Scientist: What surface does this antibody Fv cover on the Streptomyces glycohydrolase toxin TNT-related protein?

The target, possibly a single domain, is: MRLWRRRKRQERPAGGAEVWDRFGSPLGRFAHPKGTPFAQRSLPPTHLKCGYHVYSWIRPWSPEDVERYGVIQSGKVAPWFGQPGGGTQFMLPEGISVQWLIDRGYIREEPVR

The starting heavy and light chains are: VH: QITLKESGPTLVKPTQTLTLTCTFSGFSLSTINVSVSWIRQPPGKALEWLASIEFNGRKVNNPSLKSRLTVTKDTSKNQVVLTMTNMDPVDTATYYCARGLTHHQTDPLSIVWGQGTLVTVSS VL: DIQMTQSPSSLSTSVGDRVTITCRASQGISKGLAWYQQKPGKAPKLLIYAADTLESGVASRFSGSGSGTDFTFTISSLQPEDVATYFCQQLYDLPYTFGQGTKLEIK

In silico complex, binder last:
């Protein structure tokens, strides 16, 4: 099964306004632009039970980070798990989780209302 | 059904180069977003992660073995290849390939191990 | 490198008993821990990921808990087919390191 419909892009999130969210534990490698509808994420329905988290980028993913740790990629999610997909999905490099980013000050978890 | 199968020599002499191939069925390397990893287990000892290659071709090696390891992929053959130079009797182990050692958000069941292949390094 | 220290190294107990195995990380790994079962001559089988999440198709008698540096794996009621070696692995930071294993036997 394909994860993405077709085109992938490199992302280097800048600090400030860029906000991601995720259904699932912070130990995963995937996130979405905040507010992406669940059906567009192509996640197993069980992920609704894994908690919902919002993250703001505060320290940019620099060219040096790309060289050391790898690229952050984005693309449109392919249909999967009975879901239509089509939302934008971000994928962190191998060895990098959302928690890894939190611990090193790249992102901060925000309150969810 | 996704399966992985390791293939290559089962006996290698010291100083020789080991080449192992991991062949995938039921899954295409050209269309996937998961990593493929090599792990070894010496007889009676703990597992040791060796290297990974991401779908975009990025490689990550265990720093303790970095200069000895090369991992490549051949998407036309649906294969990932490990090359390990200057083999020594201490490198005798069962070698596994595995898909998705890192948690995959859209498929938490994507961690699939091959059956392994025992490689003995001796004269 | 993050060292994973697993205890006990071996354990012998009776069918139906509760089994507890611990794993300690040399530095904080959040919940970046997996538990595997390995039977002789077989590849490891993933049981639990993210410290406490049961892999699909795995029996509910298996569970995990912990965060940070201290982790616990539990079999609520030991079955004969659970005779195996159990490993923890941290998946928080490279290189991904494994515990030395706990050999579980039945009396």
């Amino acid at each position: 099964m394909r994860l993405w419909r077709r085109r992938k892009r490199q992302e280097r999130p800048a600090g400030g306004a860029e906000v991601w969210d995720r259904f699932g534990s912070p130990l995963g490698r995937f996130a979405h632009p905040k507010g992406t509808p669940f059906a567009q994420r192509s996640l197993p329905p069980t992920h609704l039970k894994c908690g919902y988290h919002v993250y703001s980028w505060i320290r940019p993913w620099s060219p040096e980070d790309v060289e050391r740790y790898g690229v952050i990629q984005s693309g449109k999610v392919a249909p999967w798990f009975g879901q239509p997909g089509g939302g934008t999905q971000f994928m962190l490099p191998e060895g990098i989780s959302v928690q890894w980013l939190i611990d090193r000050g790249y992102i901060r978890e925000e309150p969810v209302r | 059904q996704i399966t992985l199968k390791e293939s290559g020599p089962t006996l290698v002499k010291p100083t020789q180069t080991l080449t192992l191939t991991c062949t995938f069925s039921g899954f295409s390397l050209s269309t996937i977003n998961v990593s493929v990893s090599w792990i070894r287990q010496p007889p009676g000892k703990a597992l040791e992660w060796l290297a990974s290659i991401e779908f975009n071709g990025r490689k990550v090696n265990n720093p303790s073995l970095k200069s000895r390891l090369t991992v490549t992929k051949d998407t036309s053959k649906n294969q990932v290849v490990l090359t390990m130079t200057n083999m020594d009797p201490v490198d005798t182990a069962t070698y596994y390939c595995a898909r998705g050692l890192t948690h995959h958000q859209t498929d938490p069941l994507s961690i699939v191990w091959g059956q392994g292949t025992l490689v003995t390094v001796s004269s | 490198d993050i060292q994973m220290t697993q205890s006990p190294s071996s354990l012998s107990t009776s069918v139906g008993d509760r089994v507890t195995i611990t794993c300690r990380a040399s530095q904080g790994i959040s919940k970046g821990l997996a538990w595997y079962q390995q039977k002789p001559g077989k590849a490891p089988k993933l049981l639990i990921y993210a410290a406490d999440t049961l892999e699909s198709g795995v029996a509910s008698r298996f569970s995990g808990s912990g965060s940070g540096t201290d982790f616990t794996f539990t079999i609520s009621s030991l079955q004969p087919e659970d005779v195996a070696t159990y490993f923890c692995q941290q998946l928080y930071d490279l290189p991904y390191t494994f515990g030395q294993g706990t050999k579980l036997e039945i009396k």

Colleague: A patch of loops, strands and helices that mixes aromatic and charged side chains. All structures and binding effects here are computed, not measured. Numbering runs sequentially along each chain, without an antibody scheme.

Scientist: What about heavy N to D at position 33 with light Y to H at position 92?

Colleague: Predicted affinity is lower than for the start. Neither design has a reliable pose, so contacts cannot explain why.

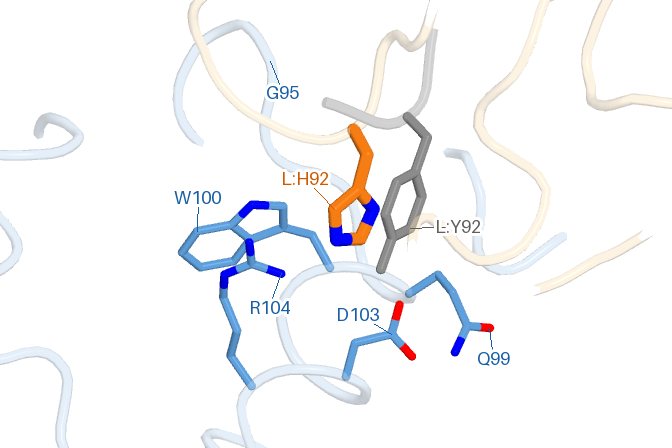
Light Y to H at position 92 near target W100, D103 and R104, with the old side chain gray, the new orange and target residues blue. These views use one predicted model apiece and draw its polar contacts as dashes; a bond that most other predictions lack is treated as absent in the text.

Scientist: And light G to H at position 32 with light Y to F at position 92?

Colleague: This mutant also has lower predicted affinity. It adds a ring and removes a hydroxyl, but its placement is uncertain.

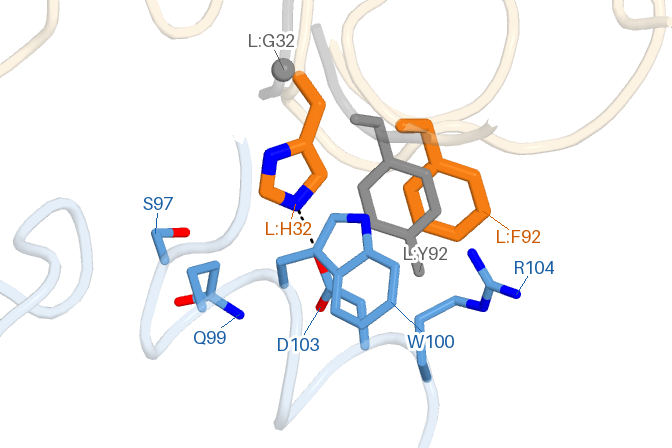
Light G to H at position 32 and Y to F at position 92 near target S97 and W100, with the old binder overlaid on the new pose.

Scientist: Light G to L at position 32, alone?

Colleague: Predicted affinity is lower. Leucine adds bulk and restricts the backbone, but no dependable pose shows what it meets.

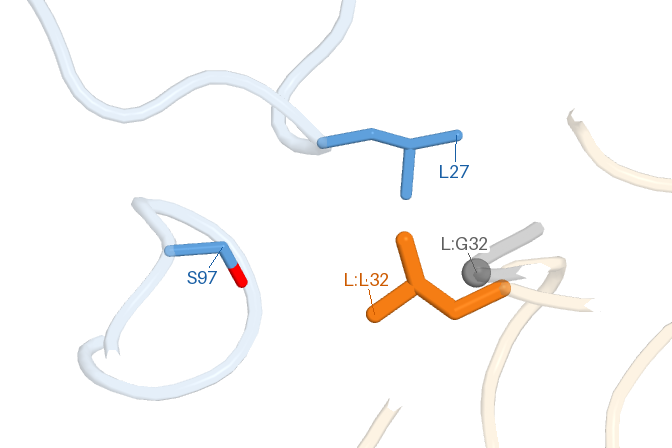
Light G to L at position 32 near target L27 and S97.

Scientist: Heavy Q to Y at position 105 with light G to Y at position 32?

Colleague: The pair lowers predicted affinity. Where these rings would sit is unresolved.

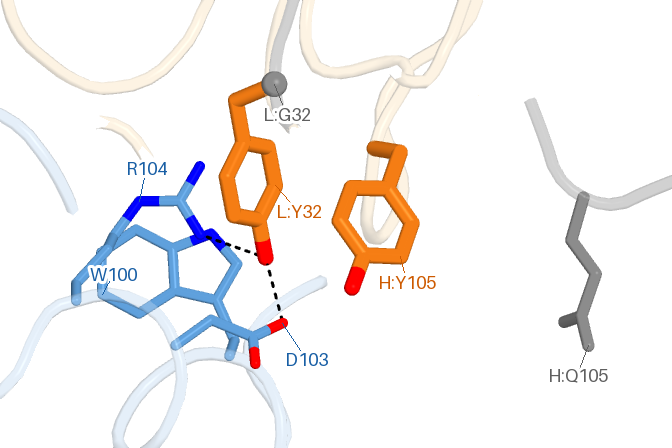
Heavy Q to Y at position 105 and light G to Y at position 32, with target W100 and R104 and the old binder overlaid on the new pose.

Scientist: Heavy T to I at position 106 with heavy D to W at position 107?

Colleague: Predicted affinity is lower, so the start remains the best design so far. Making CDR-H3, the third heavy-chain binding loop, greasier here yields no clear pose.

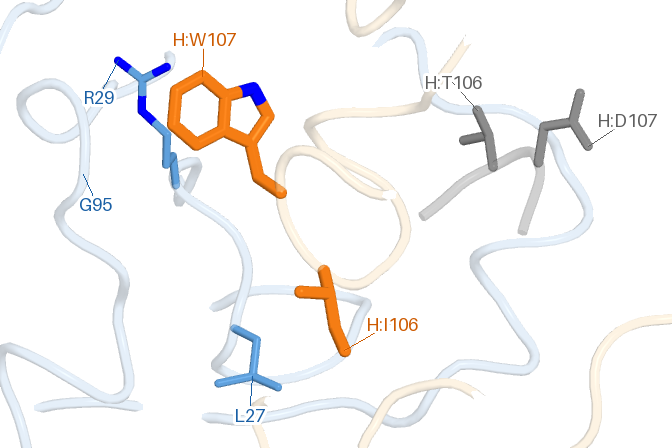
Heavy T to I at position 106 and D to W at position 107 near target L27 and R29, with the old binder overlaid on the new pose.

Scientist: Heavy H to P at position 104 with heavy P to N at position 108?

Colleague: Predicted affinity is much higher, and both substitutions carry forward. A well-defined pose appears, with heavy P104 against target L3 and F30, while heavy N108 makes no lasting target contact. Proline constrains the backbone, so relocating it may reshape CDR-H3, though this mutant cannot apportion the credit.

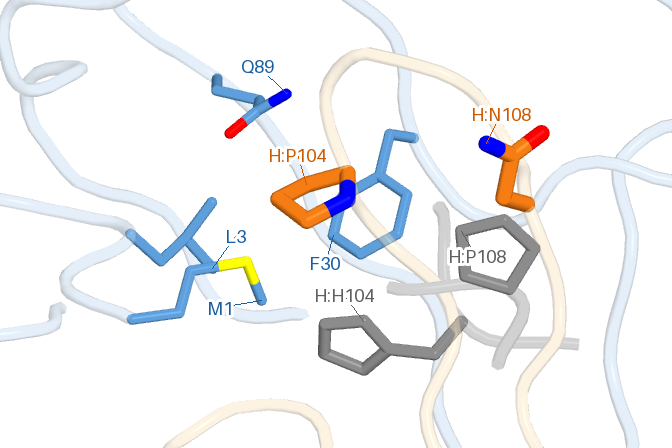
Heavy H to P at position 104 and P to N at position 108, with target L3 and F30 and the old binder overlaid on the new pose.

Scientist: Heavy Q to S at position 105?

Colleague: Predicted affinity is about the same, so glutamine stays. It lies against target L43, W80 and F81. Serine gives up target W80 but hydrogen-bonds to the target S42 backbone and, through its own backbone, to target H47. These changes may cancel.

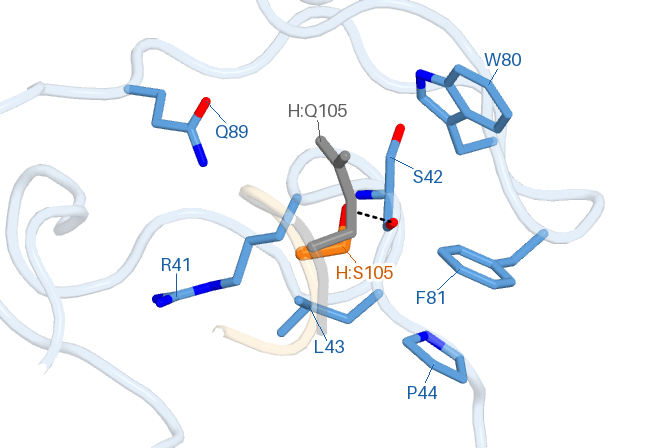
Heavy Q to S at position 105 near target S42, L43, W80 and F81.

Scientist: Heavy V to N at position 60?

Colleague: Higher predicted affinity makes this the best design so far. In CDR-H2, valine only grazes target E94, whereas asparagine hydrogen-bonds to it. Heavy S52 also gains a bond to that glutamate as light Y96 loses one, and heavy R58 bonds to the target V66 backbone. An amide probably suits the carboxylate better than a hydrocarbon does.

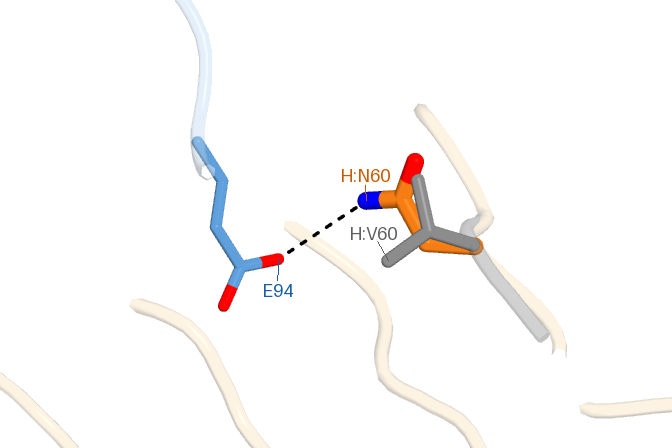
Heavy V to N at position 60 near target E94.

Scientist: Heavy N to P at position 108?

Colleague: Restoring proline makes predicted affinity much lower. Neither residue steadily touches the target, but contacts shift elsewhere: heavy R58 loses its bond to target V66, and the backbone bond to target H47 passes from heavy Q105 to heavy P104. Asparagine seems to matter indirectly, perhaps through loop shape.

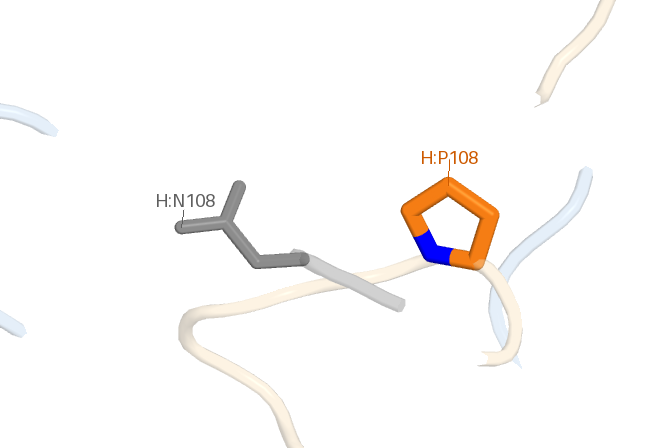
Heavy N to P at position 108, with the old binder overlaid on the new pose and no target residue close enough to draw.

Scientist: Heavy N to G at position 33 with light G to L at position 32?

Colleague: Predicted affinity is higher, and both are kept. In CDR-L1, leucine rests against target L27, which glycine hardly reaches. In CDR-H1, asparagine's contact with target L3 disappears and the new glycine only brushes target R29 and M91, while heavy I32 moves from target L3 to M91. The same leucine alone lowers the start's predicted affinity, so its effect may depend on the surrounding substitutions.

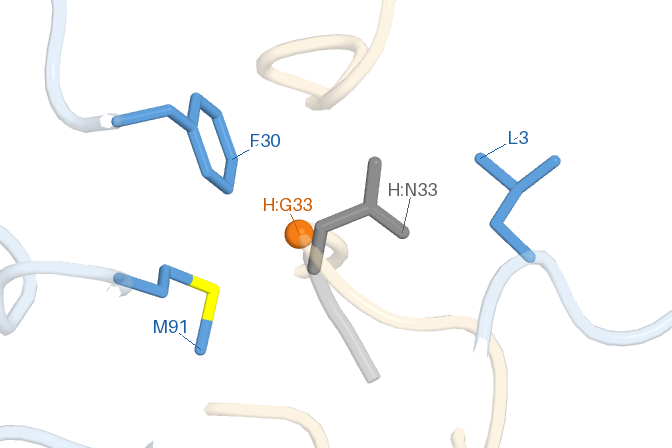
Heavy N to G at position 33 near target L3, F30 and M91.

Scientist: Heavy E to S at position 54 with heavy T to E at position 102?

Colleague: There is little change in predicted affinity, and neither is kept. The salt bridge to target R29 passes from heavy position 54 to 102, which loses contact with target F30. Serine hydrogen-bonds to target E94 without placing a like charge beside it. The relocated bridge may compensate for the lost one.

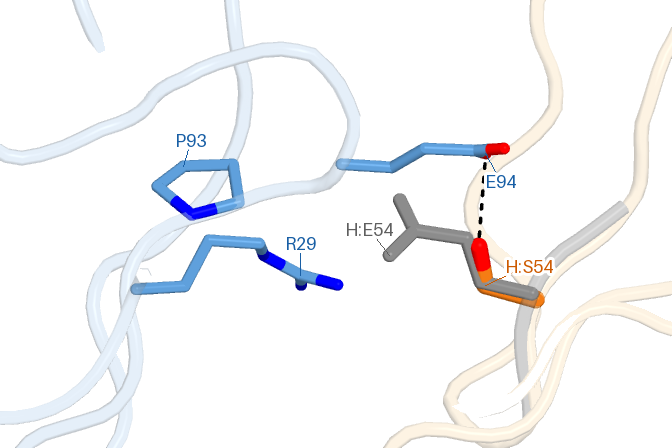
Heavy E to S at position 54 near target R29 and E94.

Scientist: Heavy Q to T at position 105?

Colleague: Predicted affinity holds roughly level, and glutamine stays. Threonine retains target F81 but loses target S42, L43 and W80, suggesting that glutamine's longer reach adds little.

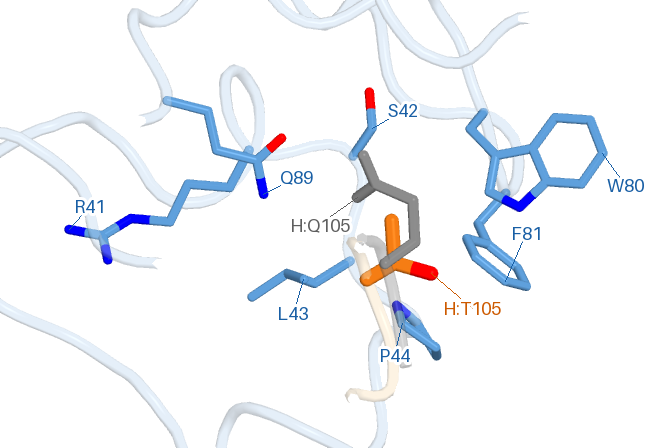
Heavy Q to T at position 105 near target S42, L43, W80 and F81.

Scientist: Heavy E to W at position 54?

Colleague: Predicted affinity is far lower. Glutamate pairs with target R29 and hydrogen-bonds to the target E94 backbone, whereas the mutant has no reliable pose. Tryptophan may be too bulky for this polar spot, and nothing is added to replace the charge.

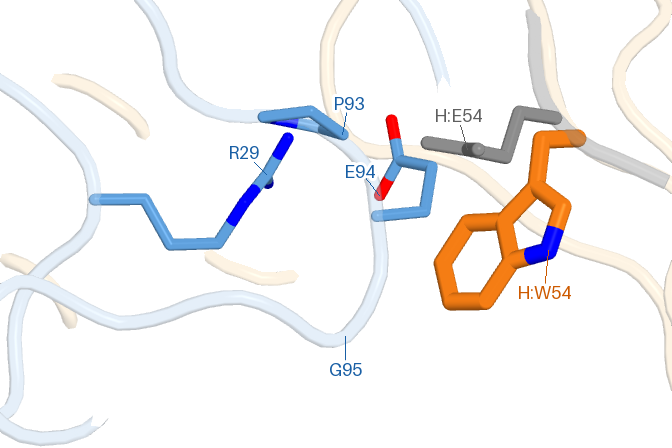
Heavy E to W at position 54 near target R29, E94 and G95.

Scientist: Light Y to A at position 92?

Colleague: That gives much lower predicted affinity and an uncertain pose. This CDR-L3 tyrosine lies against target W100 and hydrogen-bonds to target D103 and R104. Alanine offers that helix neither ring nor hydroxyl, which likely explains the loss.

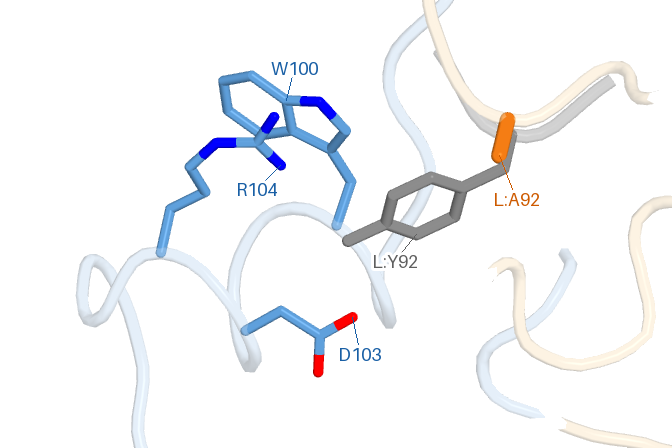
Light Y to A at position 92 near target W100, D103 and R104, with the mutant overlaid on the earlier pose.

Scientist: Heavy D to F at position 107 with light D to R at position 93?

Colleague: Predicted affinity is far lower, with no settled pose. Heavy D107 forms a salt bridge with target R22, while light D93 pairs with target R104 and hydrogen-bonds to target W100. Both acids go, and the new arginine may repel target R104, but their separate costs are unknown.

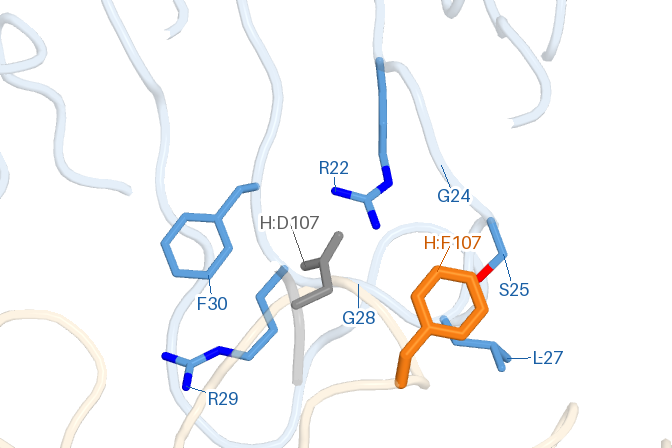
Heavy D to F at position 107 near target R22, L27 and R29, with the mutant overlaid on the earlier pose.

Scientist: Heavy R to H at position 58?

Colleague: Predicted affinity barely moves, so arginine remains. Both residues touch target Y69 and G70. Histidine bonds to the target backbone at Y69 instead of E67 and R68, apparently an even trade.

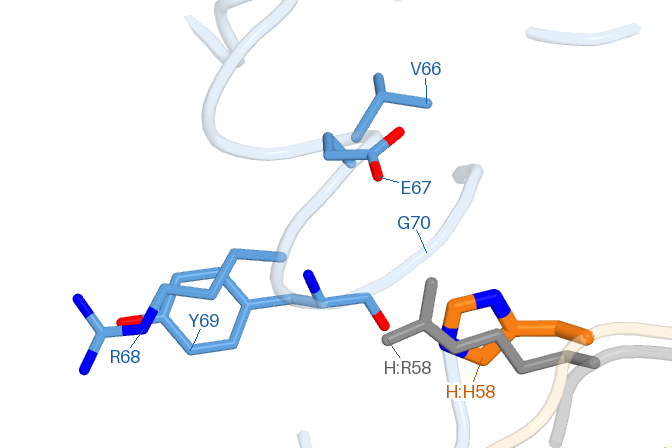
Heavy R to H at position 58 near target E67, R68, Y69 and G70.

Scientist: Heavy I to Y at position 32 with light Y to N at position 96?

Colleague: This mutant has much lower predicted affinity and cannot be placed reliably. Heavy I32 nestles against target W4 and M91, while light Y96 covers target G95 and bonds to its backbone. Tyrosine might crowd the first site, or asparagine fall short of the second.

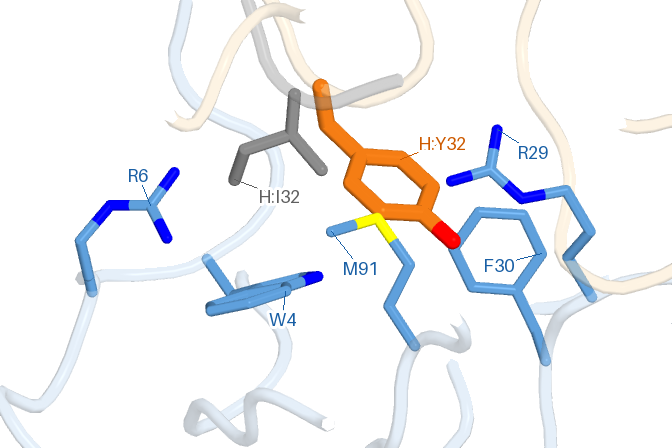
Heavy I to Y at position 32 near target W4 and M91, with the mutant overlaid on the earlier pose.

Scientist: Which design is best overall?

Colleague: The one carrying heavy G33, N60, P104 and N108 with light L32. Its predicted affinity is much higher than the start's, and its interface is confidently modelled.

Its sequences are: VH: QITLKESGPTLVKPTQTLTLTCTFSGFSLSTIGVSVSWIRQPPGKALEWLASIEFNGRKNNNPSLKSRLTVTKDTSKNQVVLTMTNMDPVDTATYYCARGLTHPQTDNLSIVWGQGTLVTVSS VL: DIQMTQSPSSLSTSVGDRVTITCRASQGISKLLAWYQQKPGKAPKLLIYAADTLESGVASRFSGSGSGTDFTFTISSLQPEDVATYFCQQLYDLPYTFGQGTKLEIK

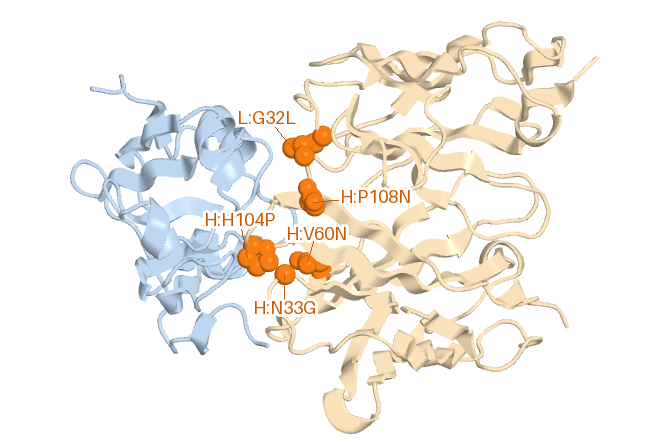
The final complex, with the target pale blue, the binder pale orange and side chains that differ from the start as orange spheres.

Scientist: What does this target want from a binder?

Colleague: The predictions favor hydrogen-bond donors around target E94, notably heavy N60, and acids facing target R22, R29 and R104, supplied by heavy D107, heavy E54 and light D93. They favor tyrosine at light position 92 against target W100, and proline at heavy position 104 together with asparagine at 108. Light L32, introduced alongside heavy G33, provides nonpolar contact, as do heavy I32 and light Y96. Heavy position 105 accepts smaller polar residues, and heavy position 58 accepts histidine.

They disfavor proline at heavy position 108, tryptophan at heavy position 54 and alanine at light position 92. They also argue against the paired substitutions that remove heavy D107 and light D93, or heavy I32 and light Y96.